The target is a plasmid stabilization protein from Actinomycetota. Its binding site is mostly helical, with a short strand along one edge, and mixes hydrophobic side chains with many acidic ones.

Target sequence: MPIEYAPEAAAQLDALEQSADDQTWDAICDVLELIDQHPDSAQARREEITGSNGKRMWKVPVRSPSVDSLAVLWTRGSAGDYVVFVGVMPIAR

Starting minibinder, 72 residues: PKPTAQEISRRLISLIGEPSDPSAATYALRAARALRRGDSEGAEEAAEAVKELSPEFREDVEEIQRLIRELQ

The predicted pose of the binder on its target:
Amino acid sequence: MPIEYAPEAAAQLDALEQSADDQTWDAICDVLELIDQHPDSAQARREEITGSNGKRMWKVPVRSPSVDSLAVLWTRGSAGDYVVFVGVMPIAR
Amino acid sequence: PKPTAQEISRRLISLIGEPSDPSAATYALRAARALRRGDSEGAEEAAEAVKELSPEFREDVEEIQRLIRELQ
């Protein structure tokens, strides 16, 4: 199932590809491949979030030893999966 | 002066923000990932899929494929 990228997410991926170490970048790509291949899996839907417009979204953590709280935020789009954010997700506390 | 895998990957990643066909973005990302892993054959095959799916990227992808071959 193809992934569409919101403009912000595409820019974040471009920046991360330039700044992230190889292990972190590979982990990002693993999560994107998981969403692409297994969007209905428990792993791709580990944490459900309600978006600002009431839309169901899912946060998938990216395991990185060098970047804390890195995650991918995605939802269902009209034609497939839609990635809306890739980056450090602020934890409100 | 040979291009680096990182420079080629950056060119591929820049294409995902301009999707006329969302499937092309998937293959551009796969090509960039393959390059970073040292898999030039996989990168070139994925880049070919980008070209087939998004003819508007043809010139960009053909240059990228040329750079991939020079990386060797």
């Amino acid at each position: 199932m193809p992934i569409e990228y919101a403009p912000e997410a595409a820019a974040q991926l471009d920046a991360l590809e330039q700044s992230a170490d190889d292990q972190t970048w590979d982990a990002i790509c693993d999560v994107l491949e998981l969403i692409d291949q297994h969007p209905d899996s428990a792993q791709a839907r580990r944490e459900e979030i309600t978006g600002s417009n009431g839309k169901r979204m899912w946060k998938v953590p990216v395991r990185s030893p060098s970047v804390d709280s890195l995650a991918v935020l995605w939802t269902r789009g009209s034609a497939g999966d839609y990635v809306v954010f890739v980056g450090v997700m602020p934890i409100a506390r | 002066p040979k291009p680096t895998a990182q420079e080629i990957s950056r060119r591929l990643i820049s294409l995902i923000g301009e999707p006329s066909d969302p499937s092309a973005a998937t293959y551009a990302l796969r090509a960039a990932r393959a390059l970073r892993r040292g898999d030039s054959e996989g990168a070139e095959e994925a880049a070919e899929a980008v070209k087939e799916l998004s003819p508007e990227f043809r010139e960009d992808v053909e240059e990228i494929q040329r750079l991939i071959r020079e990386l060797q």

All structures and changes in binding here are computed, not measured. Each mutant is made from the template, the best design so far, and an edit is carried forward only where stated. Edits always name binder residues.

## R33H

Binder R33, on helix 2, forms salt bridges with target D26 and D30, hydrogen-bonds to the D26 backbone and lies against C29. Is binding increased, decreased or unchanged by R33H?

Prediction: Decreased. The mutant cannot be placed reliably on the target. Histidine is shorter and mostly neutral, so it probably cannot replace the salt bridges.

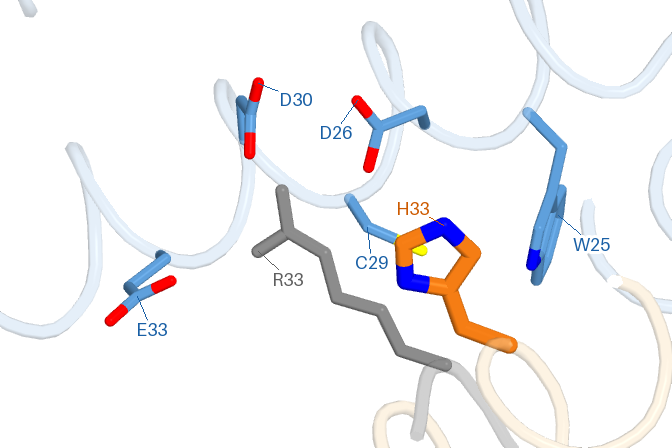
R33H with target W25, D26, C29, D30 and E33; the old side chain is gray, the new one orange and target residues blue. Only one of the repeated predictions is pictured each time, with dashes for its possible hydrogen bonds; the text counts only contacts that most of the models share.

## R33K

Lysine keeps a positive charge where binder R33 meets target D26 and D30. Which direction does affinity move with R33K?

Prediction: Sharply downward, with no dependable binding arrangement. Since histidine also falls short, the position seems to need arginine's reach and broad hydrogen-bonding tip as well as its charge.

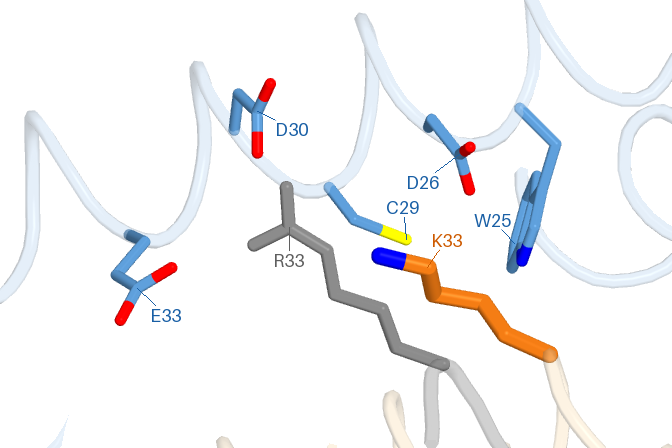
R33K with target W25, D26, C29, D30 and E33.

## A25L

Binder A25, on helix 2, rests against Y5 in the target's strand. What's the likely effect of A25L?

Prediction: Likely a loss in binding. The new contacts are uncertain, but a space that suits alanine's methyl group may be too tight for leucine.

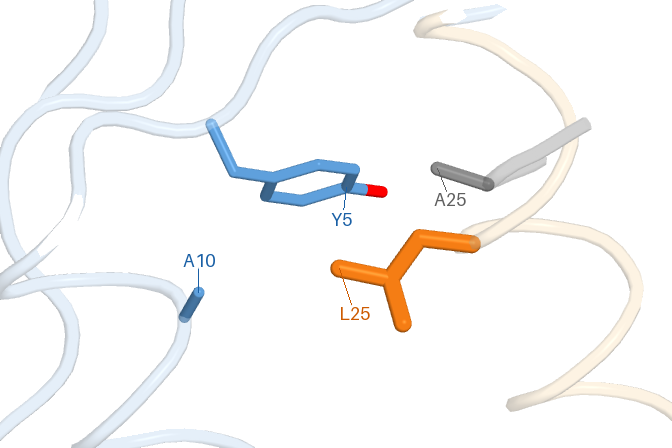
A25L with target Y5 and A10.

## I16V

Binder I16, on helix 1, sits against target A10 and L13. Can I order I16V without worrying about losing binding?

Prediction: Yes, binding should hold steady. Valine touches target Y5 instead, so one hydrophobic contact may make up for those lost. The template keeps I16.

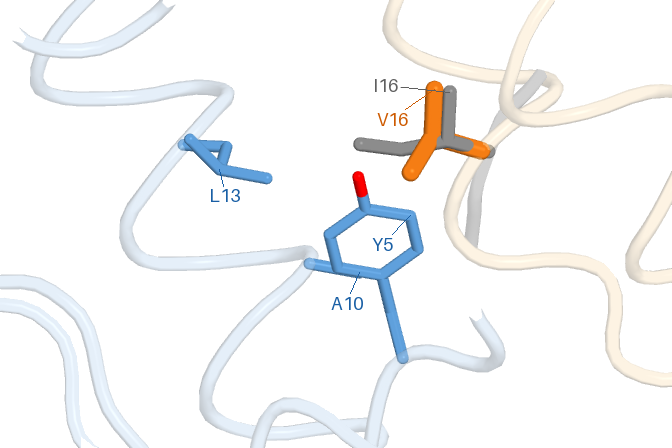
I16V with target Y5, A10 and L13.

## L29F

Binder L29, on helix 2, nestles against target W25 and L32. Does L29F leave binding increased, decreased or unchanged?

Prediction: Decreased, and the complex is no longer well defined. Phenylalanine is also hydrophobic, so the likely trouble is fitting its larger, rigid ring.

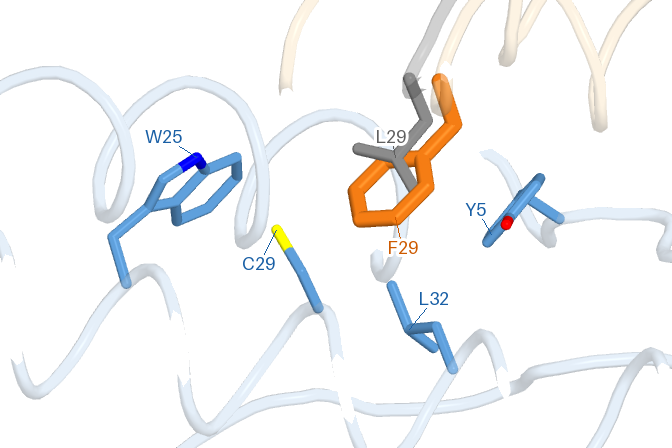
L29F with target Y5, W25, C29 and L32.

## I13T

Binder I13, on helix 1, contacts target D14, E17 and W25. Which way does affinity move with I13T?

Prediction: Downward. No trustworthy placement emerges. The smaller, polar threonine probably covers less of the tryptophan ring and the carbon stems of the two acids.

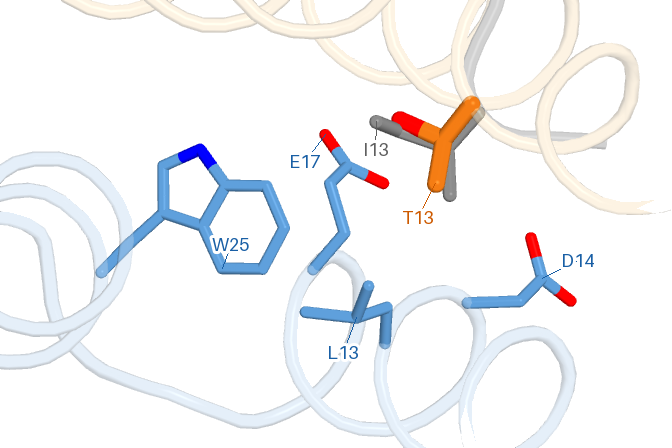
I13T with target L13, D14, E17 and W25.

## S23E

Binder S23, early in helix 2, only grazes target P2. What's the likely effect of S23E?

Prediction: Likely no real change. Glutamate also just brushes P2, while binder R33 gains a salt bridge to target E33. The edge of the interface appears to tolerate the charge in this template, but the edit is not kept.

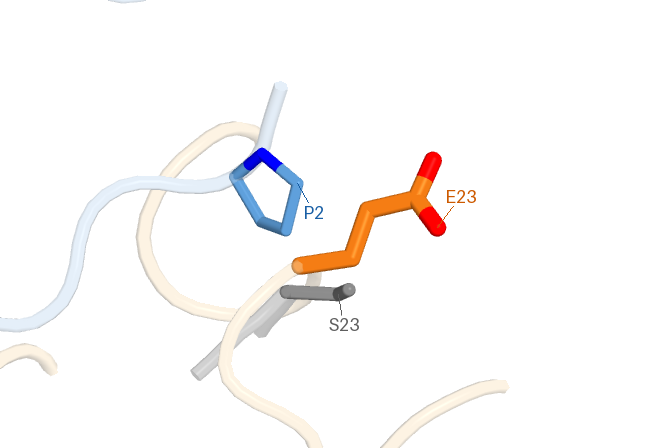
S23E with target P2.

## T26I

Binder T26, on helix 2, lightly touches target P2, I3 and D36. Can I order T26I without risking binding?

Prediction: No, binding likely drops. How the mutant sits is unclear. Isoleucine adds bulk and removes a hydroxyl, either of which could matter beside this partly polar surface.

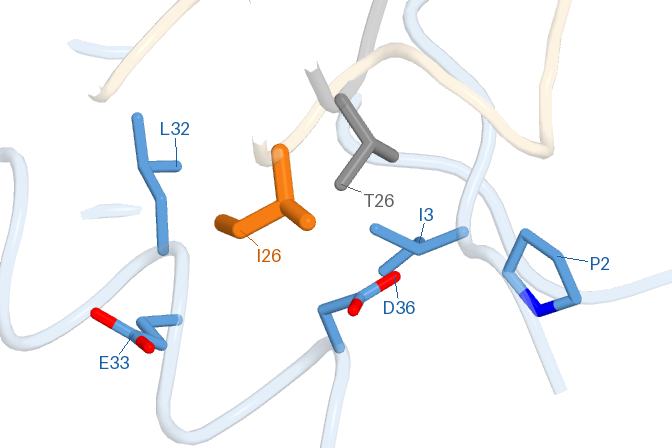
T26I with target P2, I3, L32, E33 and D36.

## R36A

Binder R36, on helix 2, forms salt bridges with target E17 and D22, hydrogen-bonds to the backbones of E17 and A20, and lies against W25. Is binding increased, decreased or unchanged by R36A?

Prediction: Greatly decreased, with no convincing fit to the target. Alanine's side chain offers neither charge nor hydrogen bonds, so this network is presumably lost.

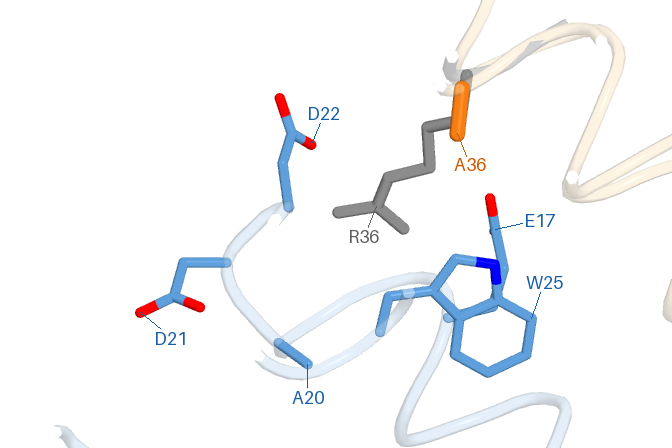
R36A, overlaid on the template's pose, with target E17, A20, D21, D22 and W25.

## P22I

Binder P22, near the start of helix 2, leans on target E4. Which direction does affinity take with P22I?

Prediction: Downward. The mutant's position is uncertain. Proline's compact ring restrains the backbone and may seat this end of the helix against the strand better than isoleucine can.

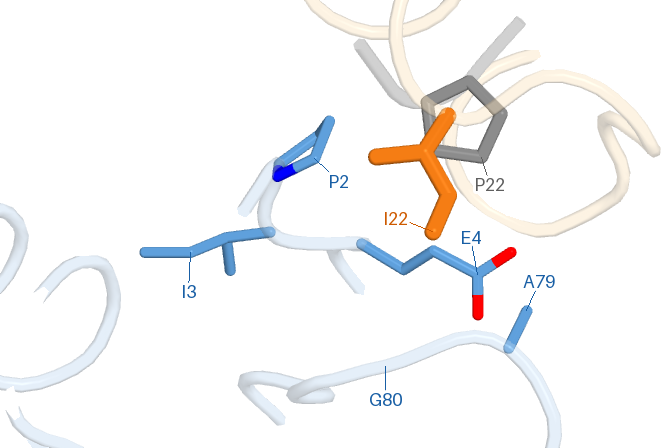
P22I with target P2, I3, E4, A79 and G80.

## R36W

Tryptophan puts a large aromatic ring where binder R36 meets target E17, A20, D22 and W25. What's the likely effect of R36W?

Prediction: Likely a large loss in binding, with no reliable complex. A bulky replacement fares poorly just as a small one does, suggesting that arginine's charge and hydrogen bonds matter more than filling space.

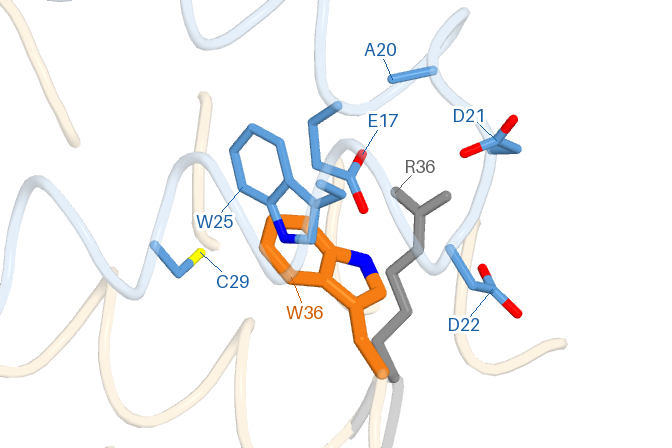
R36W, overlaid on the template's pose, with target E17, A20, D21, D22, W25 and C29.

## A32S

Binder A32, on helix 2, makes no consistent contact with the target. Can I order A32S without worrying about losing binding?

Prediction: Yes, binding should improve. The serine hydrogen-bonds to target W25, and binder S9 gains a hydrogen bond to target E17. A hydroxyl probably gives the tryptophan's ring NH a partner while adding little bulk. This mutant becomes the template.

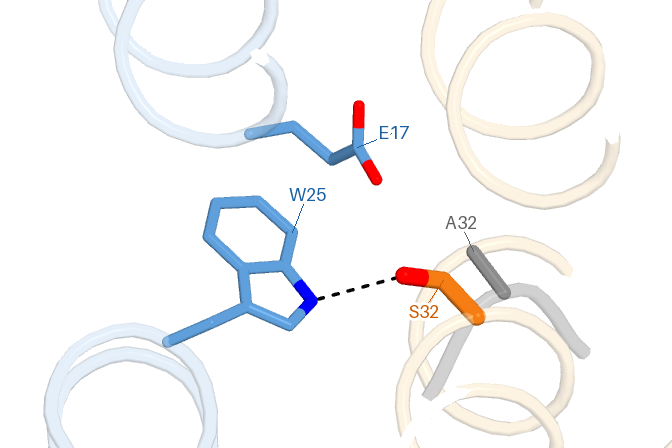
A32S with target E17 and W25.

## S9E

Binder S9, on helix 1, now hydrogen-bonds to target E17. Does S9E leave binding increased, decreased or unchanged?

Prediction: Greatly decreased. The binder has no well-defined place on the target. Glutamate likely replaces a hydrogen bond with repulsion between two acids, and its length may add crowding.

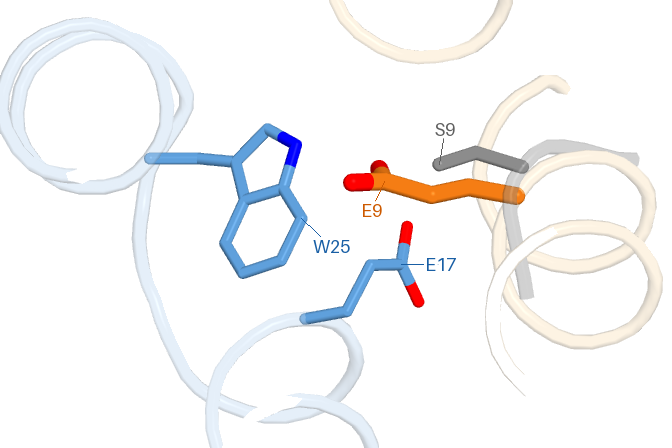
S9E, overlaid on the template's pose, with target E17 and W25.

## G17A

Binder G17, in the loop after helix 1, skims target A10. Which direction does affinity move with G17A?

Prediction: Upward. Alanine lightly touches both Y5 and A10 of the target. Its methyl group may extend the hydrophobic surface or stiffen the loop, though such faint contacts leave the reason open. G17A joins A32S in the template.

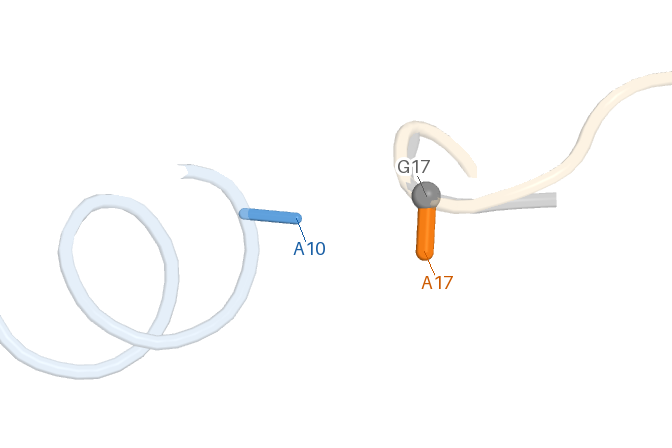
G17A with target A10.

## P1S

Binder P1, at the tip of the chain, has no lasting contact with the target. What's the likely effect of P1S?

Prediction: Likely a gain in binding. Serine has no lasting contact either, so the interface does not explain the result. The template now carries P1S/G17A/A32S.

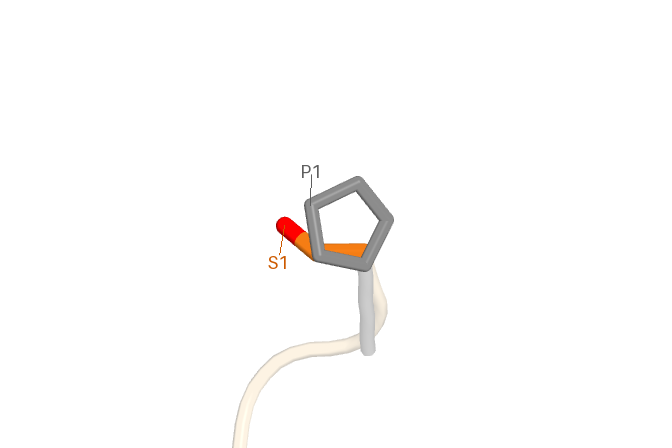
P1S, with no target residue close enough to draw.

## S23E on the current template

Binder S23 still only grazes target P2. Can I order S23E on this template without risking binding?

Prediction: No, binding likely drops sharply. As before, glutamate brushes target P2 and binder R33 gains a salt bridge to target E33. This time, however, binder I16 loses its contacts with target A10 and L13, which may reflect a shift in how the binder sits. An edit that is neutral in one template need not be neutral in another.

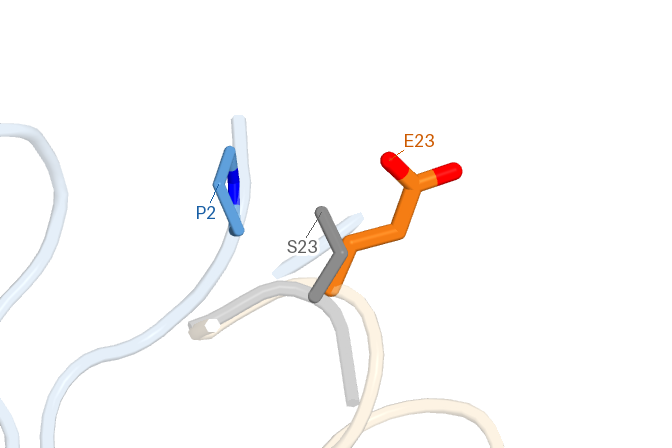
S23E with target P2.

## T26S

Binder T26 now makes glancing contact with target I3 and D36. Is binding increased, decreased or unchanged by T26S?

Prediction: Greatly decreased. Serine keeps only the light touch on D36, and target E33 loses its salt bridge with binder R30 while gaining one with binder R33. Given the result for isoleucine, threonine's combination of methyl and hydroxyl seems to suit this spot.

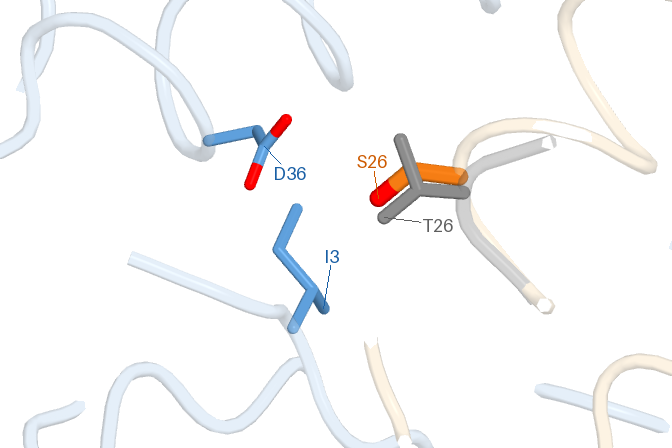
T26S with target I3 and D36.

## S14Y

Binder S14, on helix 1, just reaches target D14. Which way does affinity move with S14Y?

Prediction: Downward. Tyrosine makes no consistent contact with the target despite its size. Losing so faint a touch does little to explain the drop.

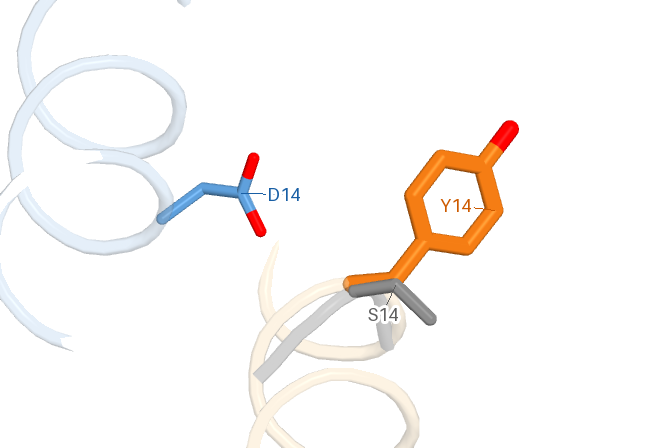
S14Y with target D14.

## The resulting design

The best design is P1S/G17A/A32S. It is predicted to bind far better than the start, and its interface is modelled with confidence.

Final sequence: SKPTAQEISRRLISLIAEPSDPSAATYALRASRALRRGDSEGAEEAAEAVKELSPEFREDVEEIQRLIRELQ

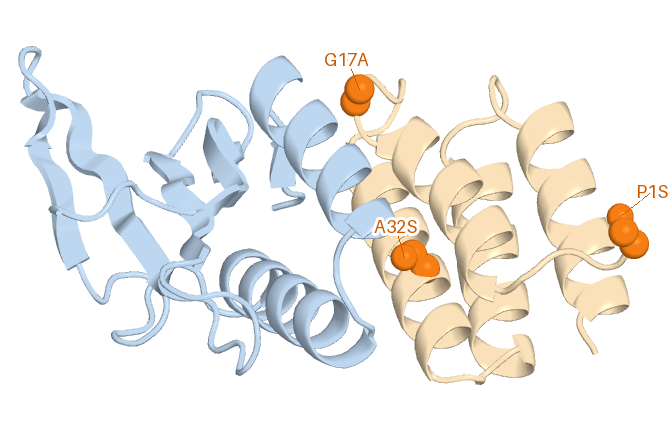
The final complex, with the target pale blue, the binder pale orange and the side chains of P1S/G17A/A32S as orange spheres.

## What does this target want from a binder?

The predictions favor arginines along helix 2 facing the target's acids: binder R30 with target E33 and D36, R33 with D26 and D30, R36 with E17 and D22, and R37 with D26. Positions 33 and 36 tolerate none of the replacements tried, not even lysine at 33. The case for R30 and R37 rests on modelled contacts alone.

They also favor a closely fitted hydrophobic patch, with binder I13, I16, A25 and L29 covering target Y5, A10, L13, W25 and L32; valine is tolerated at 16. Beside it, the small hydroxyl side chains of binder S32 and S9 hydrogen-bond to target W25 and E17, respectively. Around the edge, the binder does best with alanine at 17, proline at 22 and threonine at 26. Serine at 1 is favored for no evident reason.

In the binder, the predictions argue against extra bulk at 14, 25 or 29, a smaller polar residue at 13, and glutamate at 9 or, once the retained edits are present, at 23.